Side-chain changes in a minibinder directed at a Flavobacterium DUF4468 protein

The surface covered by the binder is a stretch of strands and loops on a DUF4468 domain-containing protein from Flavobacterium. It mixes acidic and polar side chains with exposed aliphatic and aromatic ones. All structures here are models, and every effect on binding is a prediction rather than a measurement.

Target sequence: MRIVLFCFFFFSLFTFSQEKKVVDLLNKQLMKEIKKFSDEDSLKIIQPFHVDESKKLVLEVEKYNSYSEQWEVIKAEVPLDKISGFIRDINVIFETEYNDVSETITTYNEKRELLTTNTRNTNMFFTQISKENNIKSFRNAVLKAFKRAGFSINSEFWAN

Starting binder, 63 residues: MEILKGIDDHYRQLTPEEVREVLAEHPEAAEAFRENINKVYAYEDKEGNVYLFSRGKHYVVKR

Predicted structure:
Amino acid sequence: MRIVLFCFFFFSLFTFSQEKKVVDLLNKQLMKEIKKFSDEDSLKIIQPFHVDESKKLVLEVEKYNSYSEQWEVIKAEVPLDKISGFIRDINVIFETEYNDVSETITTYNEKRELLTTNTRNTNMFFTQISKENNIKSFRNAVLKAFKRAGFSINSEFWAN
Amino acid sequence: MEILKGIDDHYRQLTPEEVREVLAEHPEAAEAFRENINKVYAYEDKEGNVYLFSRGKHYVVKR
């Protein structure tokens, strides 16, 4: 009885450590991209990649939208077990199949006054990684960490 | 796709609802993305061109 409980406990620690590895890979790449393309990019991290108590991957960023001349705070959340794909087109994207990504966008005017806040469900979690080319080693490391964490995801398209 | 590199920094990304509206108004674009219709994202420039993307496919329409 107690040996079975210890095995379950160690398995849970192993899966937790692999989830942390996914998070660390994502944060490292995002920070590298922000730093490399710094000062001309309005992107600021409010909450870095993390897994919350409900096992959702979360990212929150602030961007200046030069088109609308507004600040946008974008919070994206996706349950880890609902992620089916990890692809790159222009953006590096986690895909889902049943609109499992919750995206909350809050806009502020130039005086930092709240204008709107809206939540929507979609199939694309945008990681904000979109500028660095030839990051296939990053792709492969993330896929490996997801598999080790016990999640089955694919990567059916990757623009280099 | 090289011509659209960096577009996410300089154009407005459409909301999912706006993407659905554009696809409803442009059946030719909807047909182009038929197999991945729920995984289309898009950007708009100041001239009213909408650049639609999904999994390496792209299509341009005038909004």

At the outset, binder Tyr41 lies against target Asp89, Ile93, Met124 and Phe126, while binder Arg55 forms salt bridges with target Glu95 and Glu156. Each step changes the binder and is compared with the reference, the best design up to that point.

Step 1, V40I, leaves predicted binding essentially unchanged. Valine and isoleucine both merely graze target Met124 from this loop position, so the extra carbon appears to find little to cover. The starting design remains the reference.

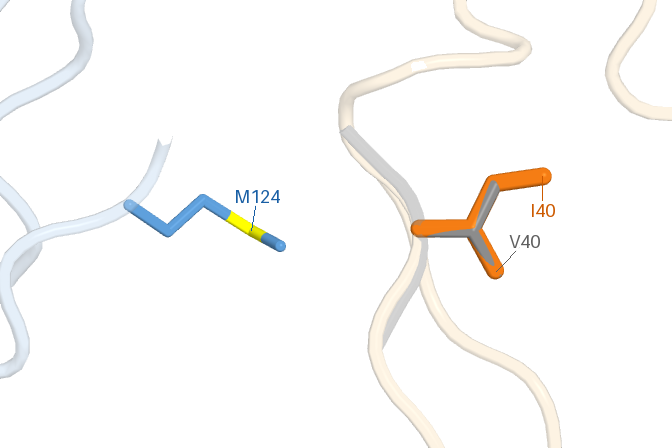
V40I beside target Met124, with the old side chain gray, the new one orange and target residues blue. Dashes in these pictures mark polar contacts in a single prediction; the text counts only contacts that most of the models share.

Step 2, H10N, is favored by the calculation. In this binder loop, histidine has no stable partner, whereas asparagine brushes target Ser66 and Tyr67. Neighboring binder Asp9 trades its salt bridge with target Lys131 for a backbone hydrogen bond to target Ser66. The benefit may therefore come from a resettling of the loop more than from asparagine's own contacts. H10N enters the reference.

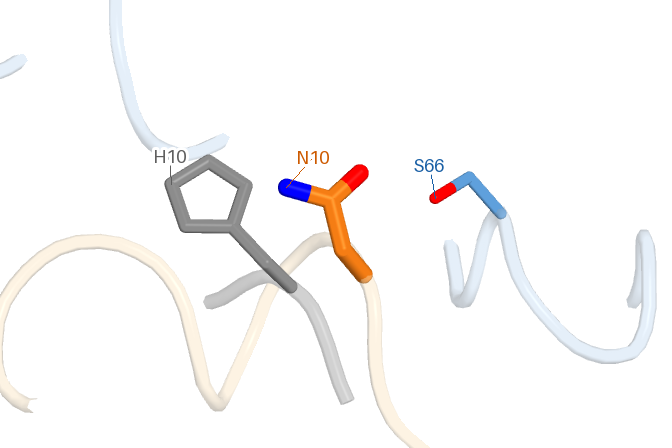
H10N beside target Ser66.

Step 3 combines G6K, D9S, T15S and E44I, and is expected to enhance affinity. Binder Asp9 sits close to the like charge of target Asp41. Serine removes that clash, hydrogen-bonds to target Ser66 and pairs its backbone with those of Ser66 and Tyr67. On the binder's first strand, Ile44 replaces a hydrogen bond to target Tyr67 with nonpolar contact. Binder Lys6 has no steady partner here, and Ser15 loosens the contact with target Arg120. Charge relief is a plausible contributor, though no change is isolated. All four are carried forward.

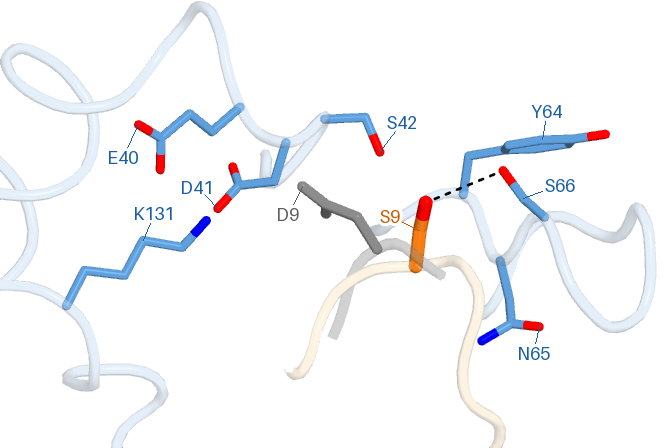
D9S with target Glu40, Asp41, Asn65, Ser66 and Lys131.

With Y41F, F53L and R55A in step 4, predicted binding is weaker. Binder Phe41 keeps the ring contacts but lacks the hydroxyl, and the hydrogen bonds to target Asp89 and Asn91 disappear. Binder Ala55 cannot pair with target Glu95 and Glu156, while Leu53 still meets target Ile90. The lost polar interactions are the likeliest cost, and the changes are discarded.

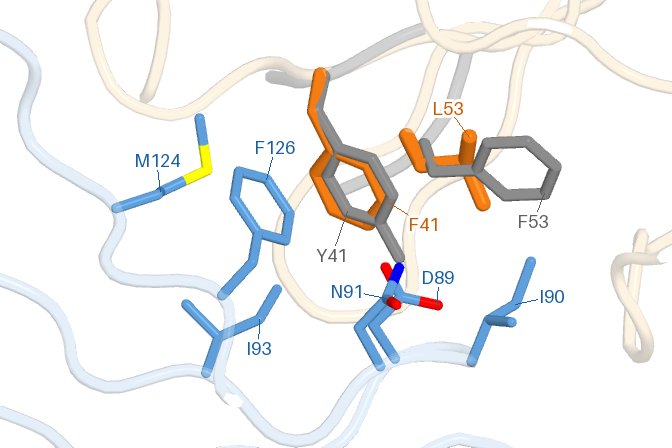
Y41F and F53L among target Asp89, Ile90, Asn91, Ile93, Met124 and Phe126.

Step 5 introduces N10F, K39E, I44L and F53M, and underperforms by a wide margin in silico. Charge reversal at binder position 39 removes the salt bridge to target Glu97, and the glutamate lies against target Asn123 and Met124 instead. Binder Leu44 loses target Tyr67, while Phe10 and Met53 both meet target Ile90. The binder shifts as a whole, which makes blame hard to assign.

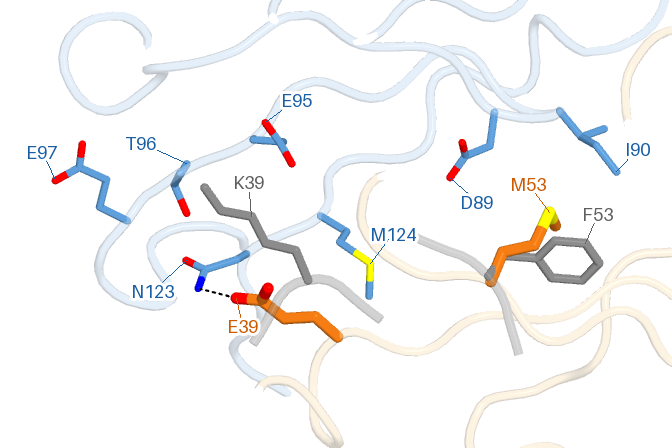
K39E and F53M with target Ile90, Glu95, Glu97, Asn123 and Met124.

The step 6 set, I7K, I44Y and S54A, is strongly disfavored by the calculation. Binder Lys7 gives up isoleucine's contact with target Ile90, a nonpolar partner poorly suited to a charged group. Binder Tyr44 still rests on target Tyr67, and Ala54, like serine, only skims target Asp89. Binder Tyr41 also loses its hydrogen bond to target Asn91. These losses may contribute, but do not clearly explain so large a drop.

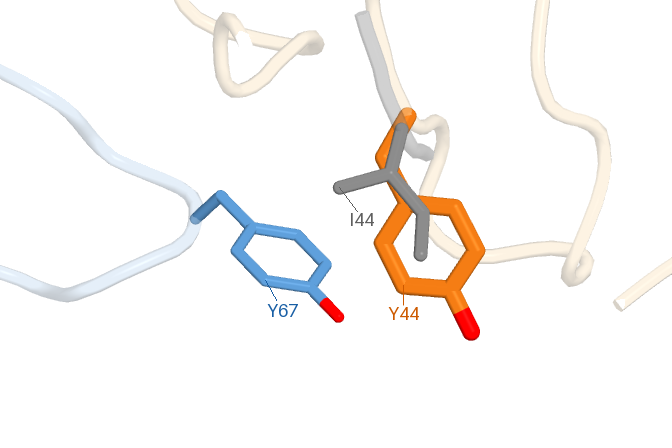
I44Y beside target Tyr67.

In step 7, S15I, K39P, V40A and R55L are expected to reduce affinity sharply. Binder Pro39 and Leu55 between them abandon the salt bridges to target Glu95, Glu97 and Glu156, leaving only glancing contacts. Binder Ile15 sits more firmly against target Arg120, and Ala40 remains peripheral. Removing both positive charges from beside an acidic patch probably outweighs the added nonpolar contact.

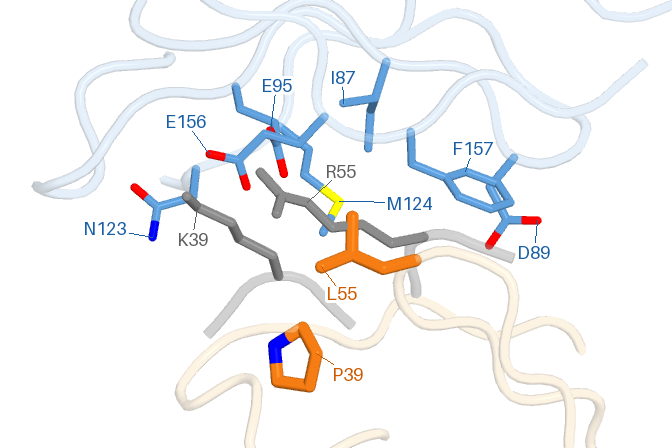
R55L and K39P with target Asp89, Glu95, Met124, Glu156 and Phe157.

Step 8, R63A, makes no appreciable difference in silico. Neither side chain at the binder's C-terminus engages the target steadily, so this charge appears dispensable. The step 3 design remains the reference.

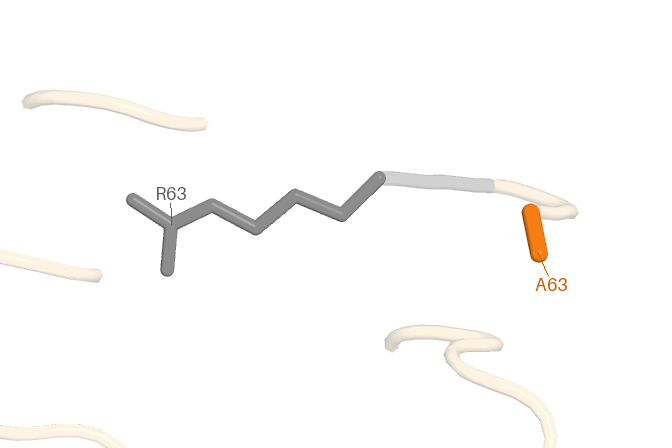
R63A, with the old binder overlaid on the new pose and no target residue near enough to draw.

After V40F, Y41I and Y43S in step 9, the design is far less likely to bind, by the model. No reliable placement emerges, so the new contacts cannot be read. In the reference, binder Tyr41 and Tyr43 both hydrogen-bond to target Asn91, and Tyr41 covers target Ile93, Met124 and Phe126. Isoleucine lacks the ring and hydroxyl, and serine lacks the reach, which could account for the result.

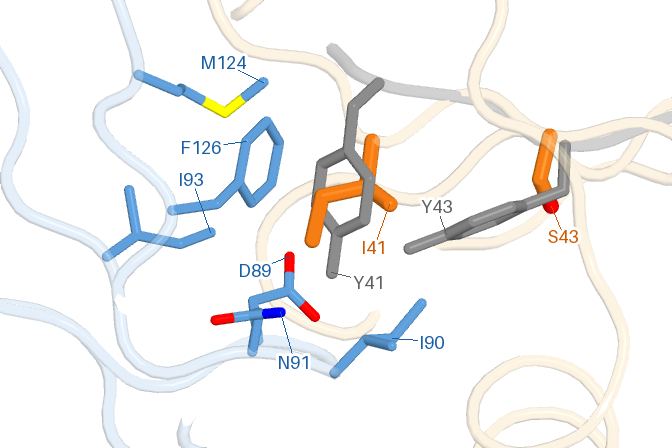
Y41I and Y43S with target Asp89, Asn91, Ile93, Met124 and Phe126.

Step 10 brings I7A, R12K, Y41F and R55Q, and predicted binding is much weaker. Binder Ala7 and Lys12 keep their respective partners, target Ile90 and Tyr67. However, the binder moves, with Phe41 leaving its hydrophobic site for target Asn99 and Asn123, and neutral Gln55 forming no salt bridge. As in step 4, the hydroxyl and the charge are lost together, so their effects cannot be separated.

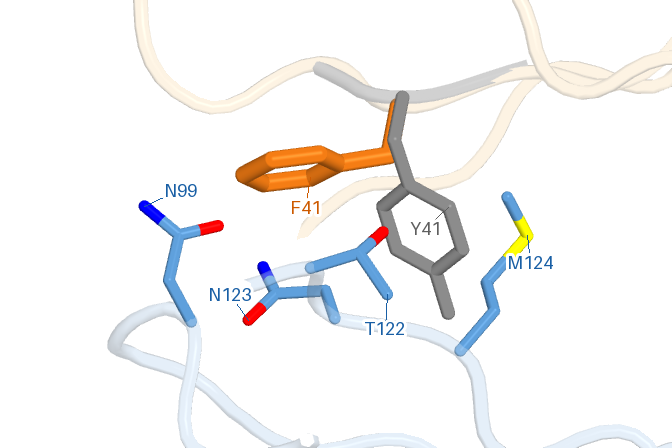
Y41F near target Asn99, Thr122, Asn123 and Met124, with the old binder overlaid on the new pose.

For E28D, in step 11, the calculation shows no real preference. The position lies on the binder's second helix, where neither acid has a lasting target contact, and the reference stands.

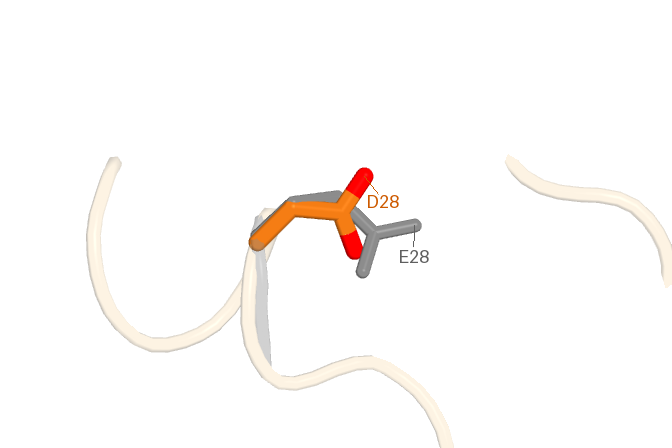
E28D, with no target residue near enough to draw.

L4I, R12Y and R55E, tested in step 12, underperform markedly in silico. Binder Glu55 puts a negative charge next to target Glu95, turning a salt bridge into probable repulsion. Binder Tyr12 gains hydrogen bonds to target Asn65 and Glu72, while Ile4 loosens its hold on target Ile90. The binder is displaced, and its Ser9 loses the backbone pairing with target Ser66. The new bonds apparently fail to compensate.

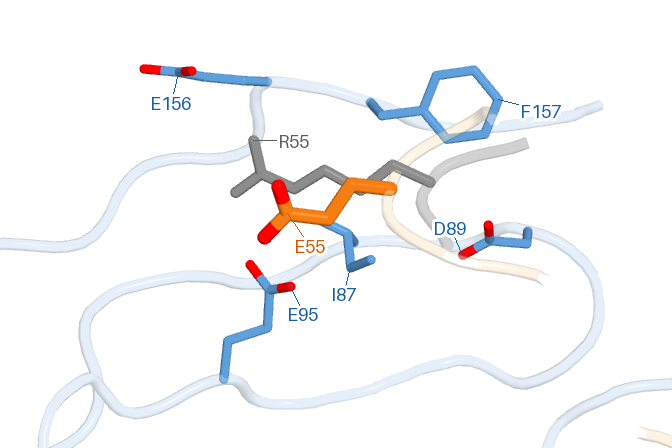
R55E with target Asp89, Glu95, Glu156 and Phe157.

With L4P, R12L and K39F in step 13, the design is more likely to bind, by the model. Binder Phe39 gives up lysine's salt bridge to target Glu97 but lies against target Glu95 and Asn123. Binder Leu12 preserves the contact with target Tyr67, and Pro4 only grazes target Ile90. A broad ring and a compact nonpolar side chain may fit these surfaces better than flexible charged ones, although the individual contributions are unresolved. All three join the reference.

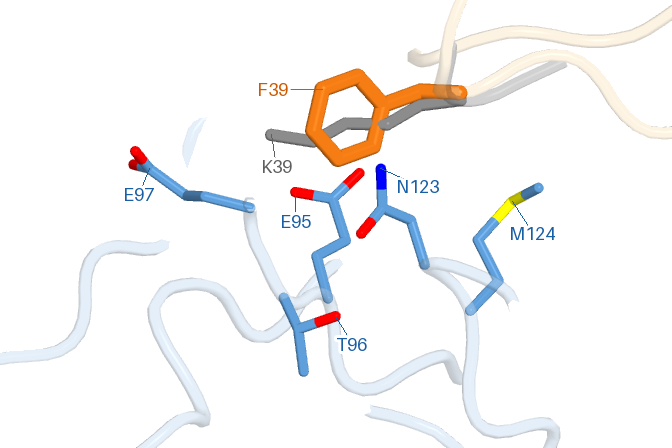
K39F with target Glu95, Thr96, Glu97, Asn123 and Met124.

Step 14 applies I7L, N10F, F53L and R55F, and is heavily disfavored by the calculation. The model cannot place this binder with confidence. The changes affect binder Ile7 and Phe53, both partners of target Ile90, enlarge the loop residue near target Ser66, and remove the charge facing target Glu95 and Glu156. That last loss fits the earlier results at position 55, but the cause remains uncertain.

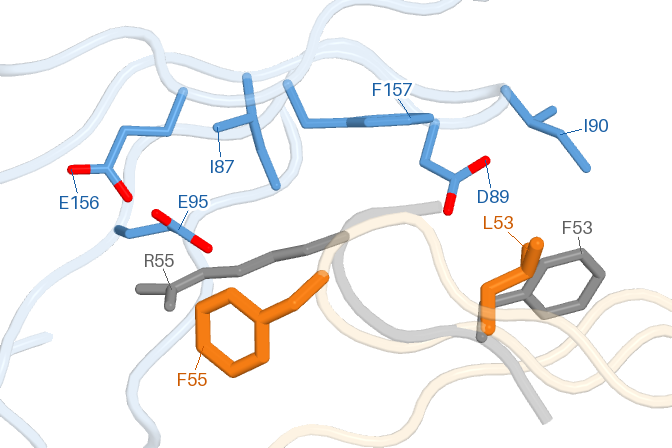
R55F and F53L with target Asp89, Ile90, Glu95 and Glu156.

Predicted binding holds about level in step 15, F39H. Binder His39 keeps the ring contact with target Glu95 and exchanges the contact with target Asn123 for a hydrogen bond to the backbone of target Thr96. This single change suggests that a polar ring serves about as well as a nonpolar one. The reference retains Phe39.

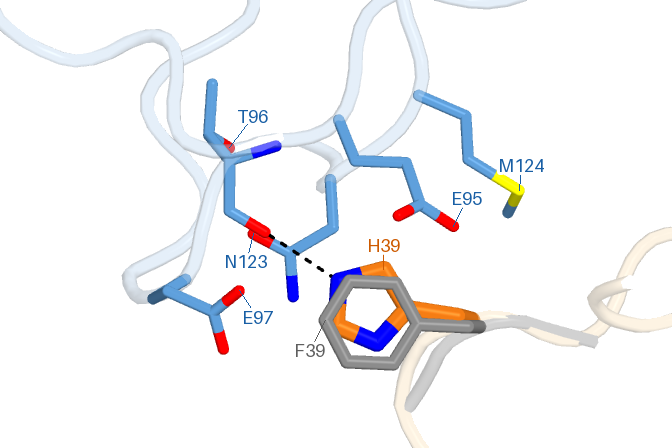
F39H with target Glu95, Thr96 and Asn123.

In step 16, L12K, S15A and Y41F are expected to reduce affinity. Binder Phe41 again keeps its hydrophobic partners but loses the hydrogen bonds to target Asp89 and Asn91. Binder Lys12 stays on target Tyr67, Ala15 loses touch with target Arg120, and Ser9 loses a hydrogen bond to target Ser66. Because binder Arg55 is retained this time, the result strengthens the case for the tyrosine hydroxyl without isolating it.

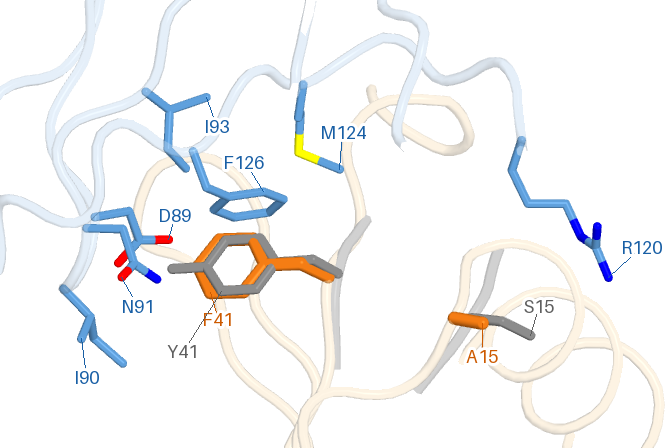
Y41F and S15A with target Asp89, Asn91, Arg120, Met124 and Phe126.

Step 17, comprising S9Y, K46Y and G56F, gives far weaker predicted binding. Binder Tyr9 leaves the target's Ser66 loop for Glu40 and Lys131, forfeiting serine's hydrogen bonds. Binder Tyr46 only skims target Tyr67. Binder Phe56 reaches target Phe157, Trp158 and Ala159, but glycine's backbone bond to target Asp89 is lost, as is the salt bridge from binder Arg55 to target Glu156. Bulky rings seem to disrupt arrangements that small residues permit.

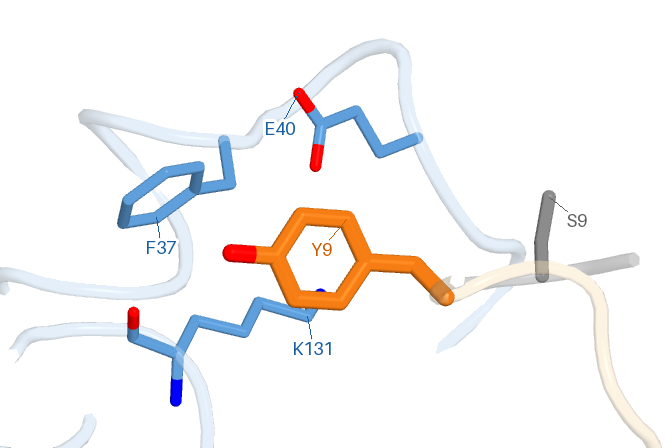
S9Y near target Phe37, Glu40 and Lys131, with the old binder overlaid on the new pose.

The calculation disfavors step 18, made up of L12G, S15E and K46Q. Binder Glu15 gains a salt bridge to target Arg120, but Gly12 and Gln46 largely withdraw from target Tyr67, and the hydrogen bonds of binder Ser9 rearrange. Uncovering the tyrosine ring may cost more than the new charge pair returns.

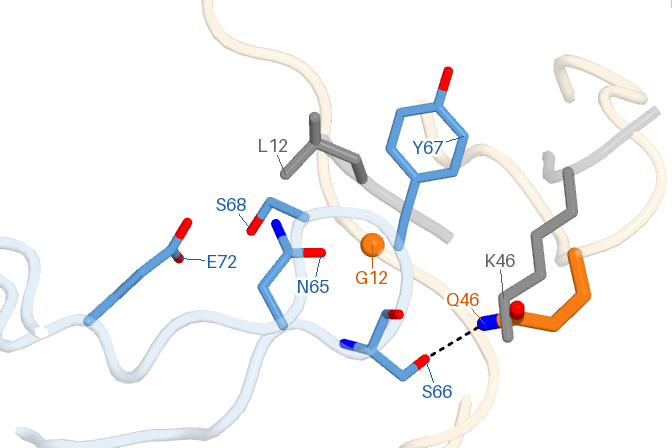
L12G and K46Q with target Asn65, Ser66 and Tyr67.

Step 19 makes P16Q, F39Y and K46L, and underperforms in silico. Binder Tyr39 keeps phenylalanine's contacts and adds a hydrogen bond to the target Thr96 backbone, while Leu46 still meets target Tyr67. At the start of the binder's first helix, Gln16 replaces proline's firm contact with target Arg120 by light touches, and binder Asn38 loses its backbone bond to target Asn123. Either loss could contribute.

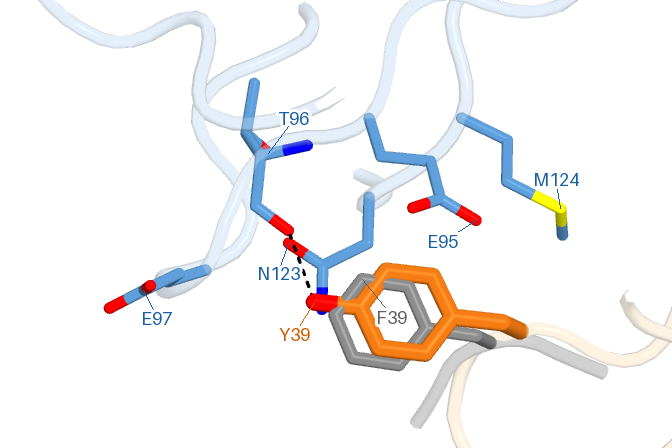
F39Y with target Glu95, Thr96 and Asn123.

The best design overall is that of step 13, carrying L4P, G6K, D9S, H10N, R12L, T15S, K39F and E44I. Its predicted binding is much stronger than that of the starting design, and its interface is modeled with confidence.

Final binder: MEIPKKIDSNYLQLSPEEVREVLAEHPEAAEAFRENINFVYAYIDKEGNVYLFSRGKHYVVKR

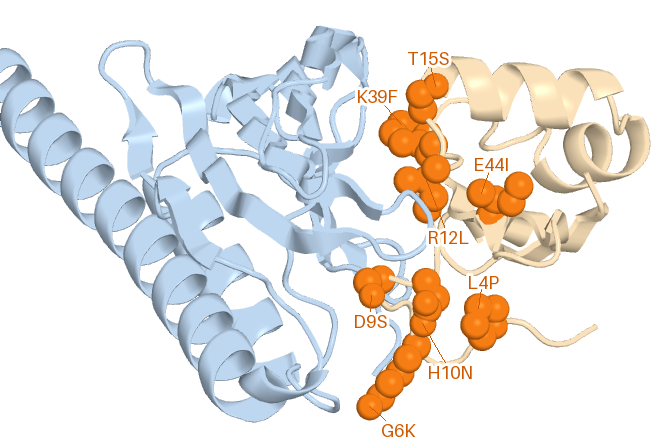
The final complex, with the target pale blue, the binder pale orange and side chains that differ from the start as orange spheres.

For this target, the predictions favor tyrosine at binder position 41, with its ring against target Ile93, Met124 and Phe126 and hydrogen bonds to target Asp89 and Asn91, supported by binder Tyr43. They also favor arginine at position 55, facing target Glu95 and Glu156. Every design that replaces Tyr41 or Arg55 fares worse, although always with other changes present.

Around these anchors, the models prefer a small, neutral hydrogen-bonding residue at binder position 9, and asparagine over histidine at 10, beside the target's Ser66 loop. Binder Leu12, Ile44 and Lys46 cover target Tyr67, binder Ile7 and Phe53 supply nonpolar contact to target Ile90, and binder Pro16 meets target Arg120. Phenylalanine or histidine suits binder position 39, whereas positions 28, 40 and 63 are indifferent to the single changes tested. The calculations argue against acidic side chains near target Asp41 or Glu95, bulky rings at binder positions 9, 10 and 56, and new contacts gained at the expense of the central hydrogen bonds and salt bridges.